# Designing a minibinder for a bacterial DUF2442 domain-containing protein

Target, the DUF2442 domain-containing protein: MYWDVKTVKPLPDFRIYVEIEDGRKGIFDLKPYLDHGVFRELRDVHYFNRVGIVFGAITWPNEQDIAPETLLSEMLPVESTTPNPAPRCPPVMLTAEIVSARSSPAS

Starting binder: GPELSPEELRRMFDRRKRDIERVMEMFREYLKDPGRRPLTPKEKRLMIRAIRAMLRMLKAIAGRPELYREMLELLREFLEIYNEALRSQ

In silico complex, binder last:
């Protein structure tokens, strides 16, 4: 039941590194989605890199999000404790300054 | 393992509560402005996301009565702000 995302970090080639609150870690590949609907905006690498977390869900600034069930069923598990720690998980920039990011790496 | 200890669950709960409180404060400030613009669809969806996030947390903490009561009170307060924001549209 604890499928809230704790950490998200953008990776090259339209992938994201993800840590779940329950300790699961994985890599999710966005490429299968880049030709579909609102996800086409993610093809811009600079925009893709603005991925964040809103209330435990992976979310981009124009509200593309990944359903938790999809994330968990499709991410490739990472068993190592050495996922290259990305330098940061930037806060999600919303028009109304709404940020779920506080002191944690979540936005 | 993958189960959260009581302390880890409490920390996750506190993080969610702080995030919700931040969103409530933003909308309280919005409601104070008599010349405020209408809410954007994105802002309305954020409020709905917050409500859904609290409902998910309530399910996760159903076995912890003290946490459940705290989140339910937060949800009640949030719904008051949500309803006021909608009436002002």

All structures and binding effects described here come from computation, and none has been measured.

## The helices facing target Phe55

What happens when the starting binder, the first template, receives R16D and A60F?

The modelled interface deteriorates sharply, and neither replacement is kept. Binder Arg16, in helix 1, forms a salt bridge with target Asp4, lies against target Phe55 and hydrogen-bonds to its backbone. Binder Ala60 has no lasting contact. The variant cannot be placed reliably, plausibly because a short, negative aspartate would repel Asp4, though A60F may contribute.

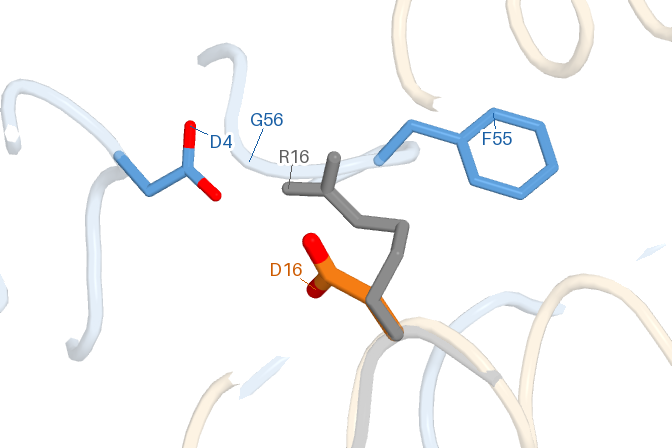
R16D on the template's pose near target Asp4, Phe55 and Gly56, with the old side chain gray, the new one orange and target residues blue. These views use one predicted model apiece and draw its polar contacts as dashes; the description keeps to bonds found in a majority of the models.

How does the template respond to L9E with D19F?

A large loss is predicted, with no dependable binding position. Binder Leu9 makes no steady contact, whereas binder Asp19 rests against target Phe55. Aromatic rings often pair well, but there may be too little room for another here.

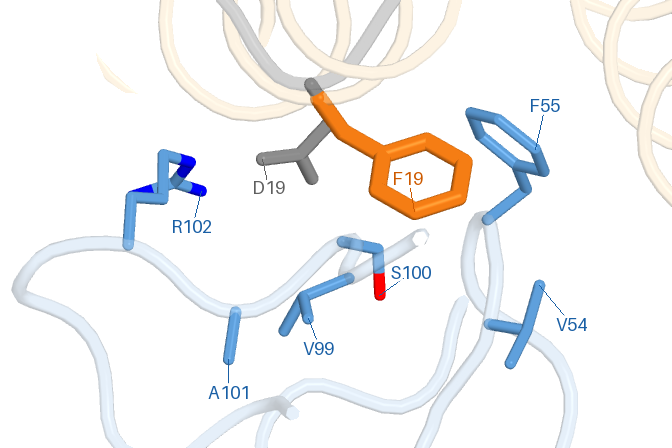
D19F overlaid on the template's pose, with target Val54, Phe55 and Val99 to Arg102.

What do L9F and A53L do together?

The variant is expected to be a weaker binder, and its placement is uncertain. Binder Ala53, in helix 2, sets its methyl group against target Phe55, so leucine may crowd the ring. An indirect effect from replacing binder Leu9 remains possible.

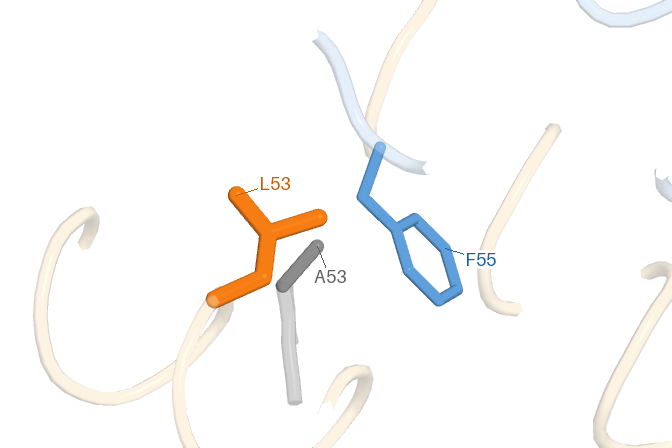
A53L beside target Phe55.

## The edges of the interface

Do M26E and R56G alter predicted binding?

It is essentially unchanged, so the template stays. The binder shifts, and its Glu26 lacks the contact methionine makes with target Ile98. Binder position 56 has no stable contact before or after. The hydrophobic contact with Ile98 therefore looks dispensable.

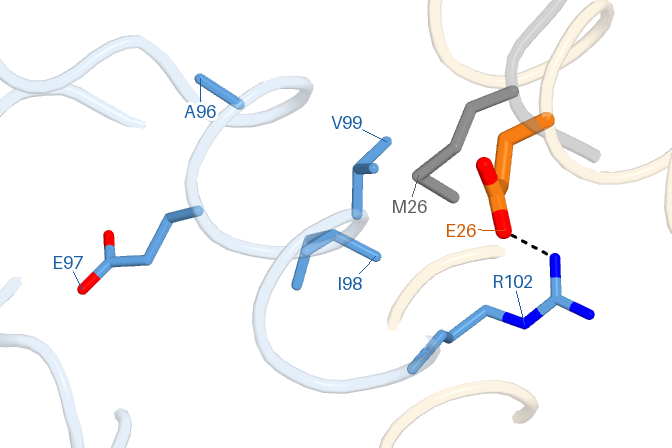
M26E near target Ala96 to Val99 and Arg102.

What follows from L4M and R56E?

The modelled interface holds about level, and the template is retained. Binder residue 4 leaves target Asp22, and both new side chains merely graze target Tyr2. As the binder moves, its Lys42 loses contact with target Glu63, and its Arg49 loses a hydrogen bond to that residue's backbone, apparently at little net cost.

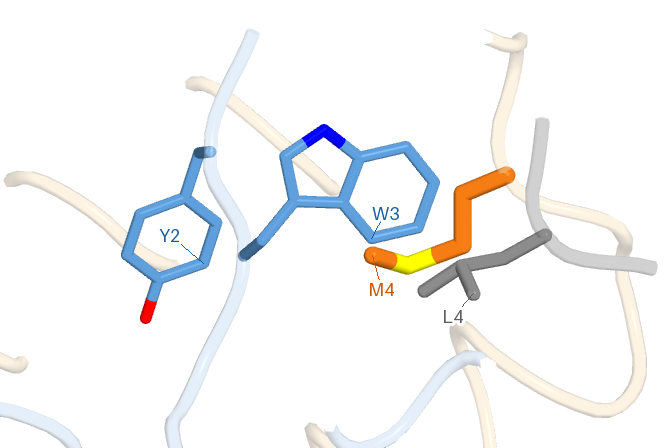
L4M near target Tyr2 and Trp3, with the old binder superimposed on the new pose.

How does a round of M12L and K42E fare?

The modelled interface improves, and this variant becomes the template. Binder residue 12 moves from target Glu21 to target Tyr2, whose ring suits a hydrophobic leucine. Binder Glu42 gives up lysine's hydrogen bond to the target Pro61 backbone and its contact with target Glu63. In the shifted pose, binder Arg49 trades its Glu63 backbone bond for contact with target Thr59, while binder Leu46 leaves target Ile98. Either replacement could drive the gain.

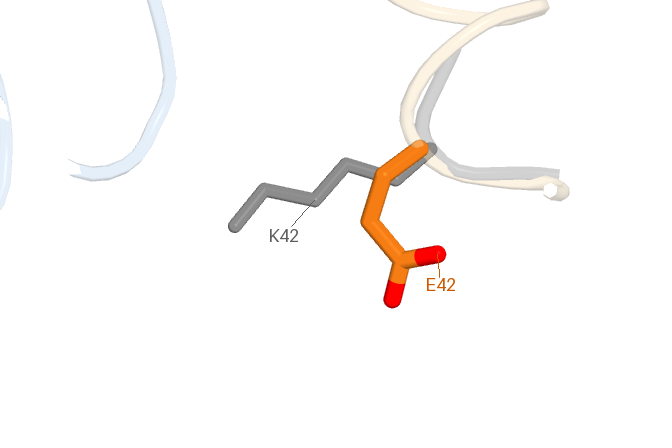
K42E, with the old binder superimposed on the new pose and no target residue close enough to draw.

## Around target Asp4, Phe55 and Asp65

What is the effect of L12P and R16A on this template?

It is a large predicted loss, leaving no trustworthy pose. Alanine cannot reproduce the bonds from binder Arg16 to target Asp4 and the Phe55 backbone. Proline replaces the leucine lying against target Tyr2 and may also distort helix 1.

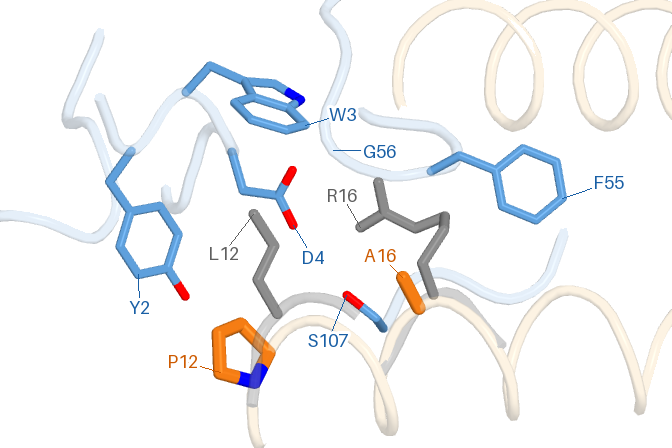
L12P and R16A on the template's pose, near target Tyr2, Trp3, Asp4 and Phe55.

Where do R45Q and M47L lead?

A much weaker binder is expected. In the template, binder Arg45 hydrogen-bonds to the backbones of target Pro61 and Asn62 and leans on the latter. In the shifted variant, glutamine only rests against target Glu63. Losing those bonds is a likely cause, although binder residue 47, with no steady target contact in either form, could affect helix packing.

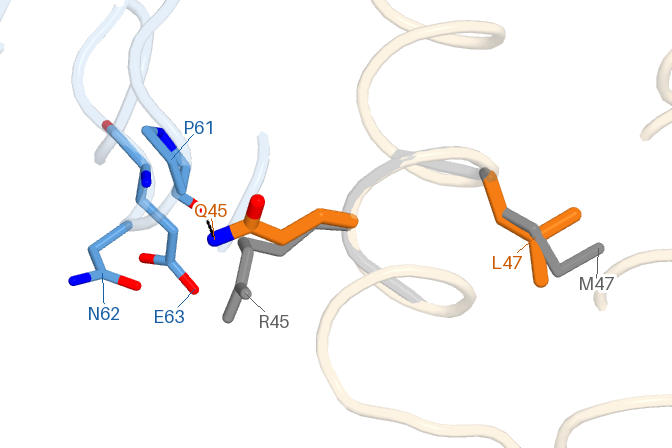
R45Q and M47L near target Pro61, Asn62 and Glu63, with the old binder overlaid on the new pose.

What comes of pairing R52Q with A53V?

The modelled interface deteriorates greatly, and no clear binding position emerges. Neutral glutamine cannot keep the salt bridge from binder Arg52 to target Asp65. Valine is bulkier than alanine and less suited to a helix, so, like leucine earlier, it may fit poorly beside target Phe55.

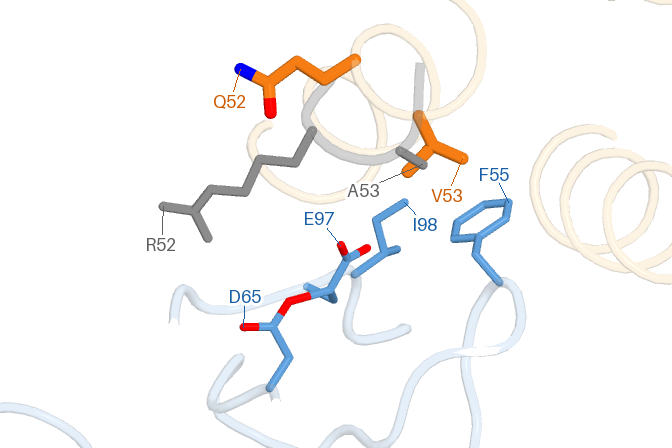
R52Q and A53V with target Phe55, Asp65, Glu97 and Ile98.

How do L12M and R49S affect the design?

The predicted loss is large, and the pose is unresolved. Binder Arg49 lies along target Val54, Phe55 and Thr59, hydrogen-bonds to the backbones of target Trp60 and Asn62, and pairs with target Asp65. Serine is too short for this network. That seems the likelier cause, since L12M only restores the starting residue, though it may cost the contact with target Tyr2.

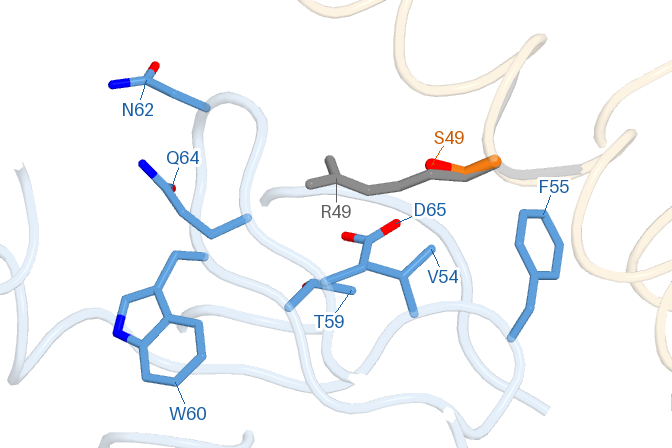
R49S on the template's pose, among target Val54, Phe55, Thr59, Trp60, Asn62 and Asp65.

What if the replacements are E3L and V23F?

The modelled interface deteriorates. Binder residue 3 goes from brushing target Met1 to resting on target Trp3, and binder residue 23 still meets target Phe55. However, the pose shifts, and binder Asp19, Leu46 and Arg49 all lose contact with Phe55. The added ring may push these neighbors away from their shared partner.

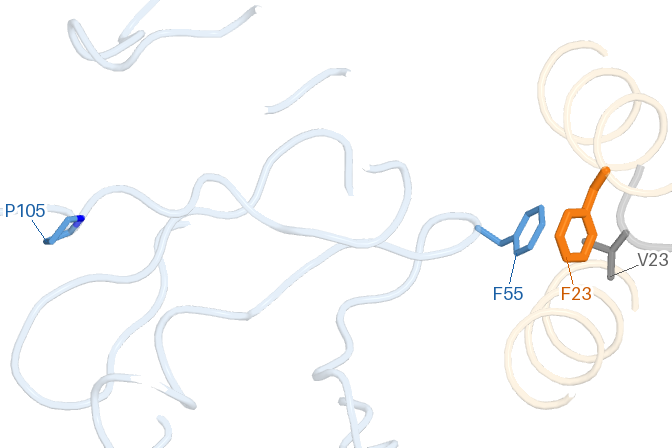
V23F near target Phe55 and Pro105.

How does the combination of R16I and D19A turn out?

It is expected to bind far more weakly, and its position cannot be established. Isoleucine offers neither charge for target Asp4 nor a side-chain hydrogen bond for the target Phe55 backbone. Alanine also trims binder Asp19, another neighbor of that ring.

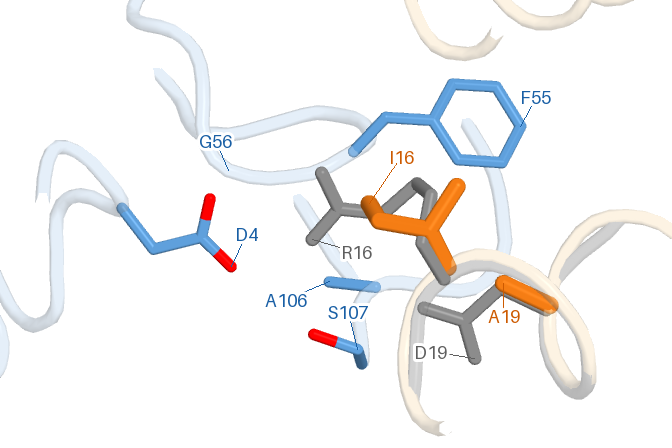
R16I and D19A on the template's pose, near target Asp4, Phe55 and Gly56.

What does a round with L4F and D19L bring?

It brings a large predicted loss and an uncertain placement. In the template, binder Leu4 touches target Tyr2 and binder Asp19 touches target Phe55. Hydrophobic replacements might seem suitable for both aromatic partners, so these contacts do not explain the result.

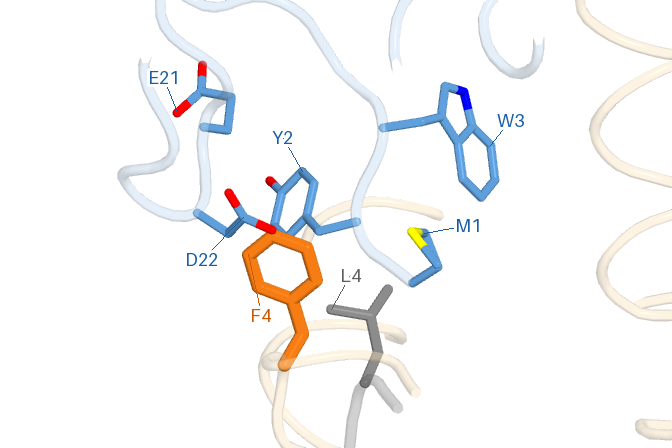
L4F on the template's pose, with target Met1, Tyr2, Trp3, Glu21 and Asp22.

How do R16Y and R49M compare with the template's arginines?

The modelled interface deteriorates severely, with no settled pose. Both new side chains offer packing surface, but neither can form a salt bridge with target Asp4 or Asp65. This suggests that size cannot stand in for arginine's charge and hydrogen bonding.

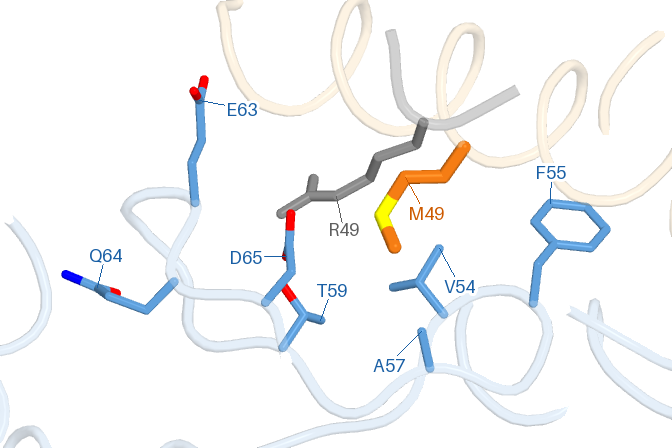
R49M near target Val54, Phe55, Thr59, Glu63 and Asp65.

What results from L12G with R16Q?

Weaker binding is predicted. The binder shifts, its Gly12 only skims target Met1, and its Gln16 has no steady partner. Leucine's contact with target Tyr2 and arginine's hold on target Asp4 and Phe55 are gone. The contacts do not show why this loss is milder than in other rounds replacing binder Arg16.

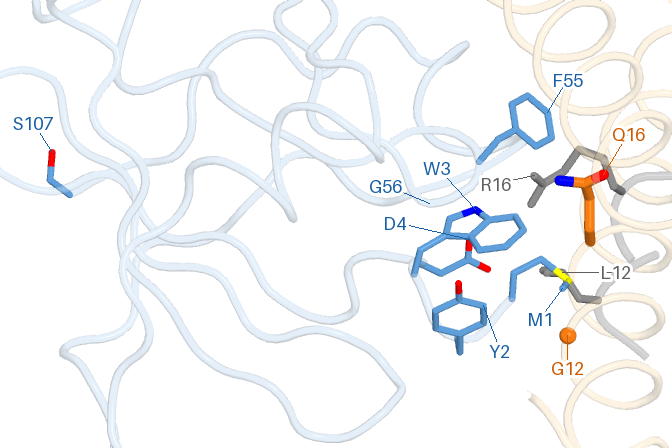
L12G and R16Q with target Met1, Tyr2, Trp3, Asp4 and Phe55.

Which way do D19W and R52Y move the prediction?

They produce a large predicted loss, without a credible pose. Tryptophan may be too bulky for the place binder Asp19 occupies beside target Phe55, while tyrosine removes the charge that pairs binder Arg52 with target Asp65. Their effects cannot be separated.

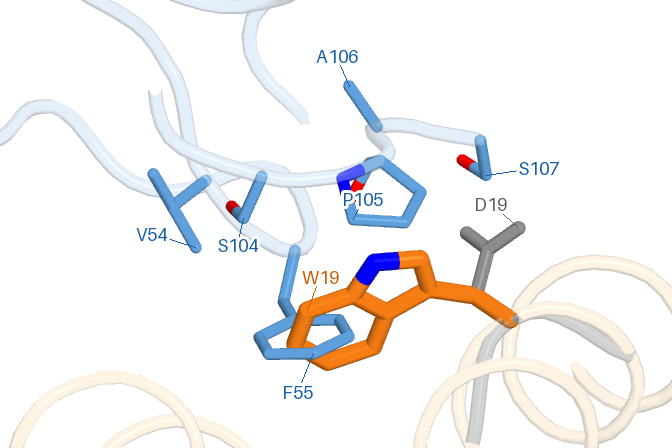
D19W on the template's pose, near target Val54, Phe55 and Ser104 to Ser107.

## The target's N-terminal segment and nearby acidic residues

What happens with L4P and P38K, both in binder loops?

The modelled interface improves greatly, and both replacements enter the template. Binder residue 4 moves from target Tyr2 to target Trp3. In the new pose, the backbone of binder Pro2 hydrogen-bonds to Trp3, binder Glu8 rests against the same tryptophan, and binder Arg15 gains a salt bridge with target Asp4. Proline may stiffen the loop while presenting its ring to tryptophan. Binder residue 38 has no lasting contact in either form, but an indirect contribution cannot be excluded.

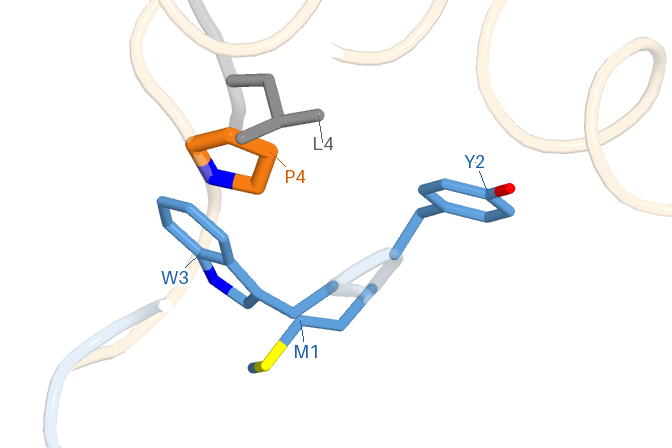
L4P beside target Met1, Tyr2 and Trp3.

How does this template respond to R15L and R52E?

A far weaker binder is expected, with no reliable placement, and the template stands. Leucine cannot make the salt bridges from binder Arg15 to target Asp4 and Glu21. Binder Arg52 has no steady contact in this template, but glutamate there could be repelled by target Asp65 or Glu97.

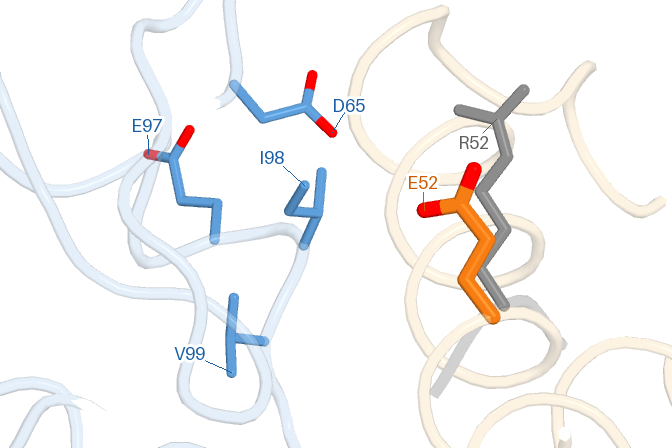
R52E near target Asp65, Glu97, Ile98 and Val99.

## The whole interface

The best design carries L4P, M12L, P38K and K42E, giving a large predicted gain over the start and a confidently modelled interface.

Its sequence: GPEPSPEELRRLFDRRKRDIERVMEMFREYLKDPGRRKLTPEEKRLMIRAIRAMLRMLKAIAGRPELYREMLELLREFLEIYNEALRSQ

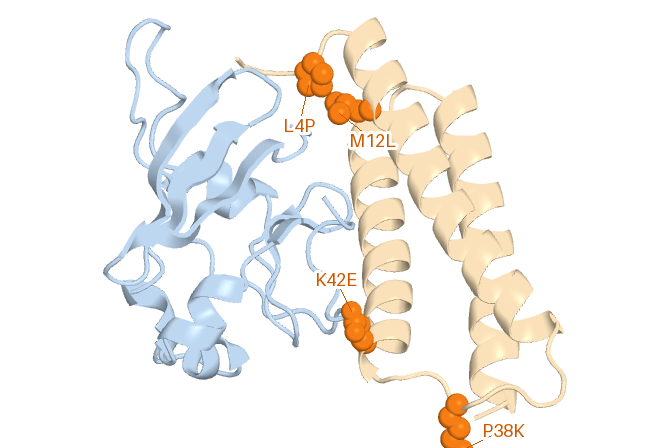
The final complex, with the target pale blue, the binder pale orange and side chains that differ from the start as orange spheres.

The predictions favor a snug enclosure for target Phe55, lined by binder Asp19, Ile20, Val23, Leu46, Ala50 and Ala53. Around it they favor arginines: binder Arg15 for target Asp4 and Glu21, binder Arg16 for Asp4 and the Phe55 backbone, binder Arg45 for the target Pro61 backbone, and binder Arg49 for target Asp65 and nearby backbone. At target Tyr2 and Trp3, they favor nonpolar partners such as binder Pro4 and Leu12.

Because the replacements come in pairs, preferences at single positions remain inferences. With that limit, the predictions argue against removing those arginines, enlarging binder positions 23 or 53, making binder position 19 hydrophobic, or putting proline or glycine at binder position 12.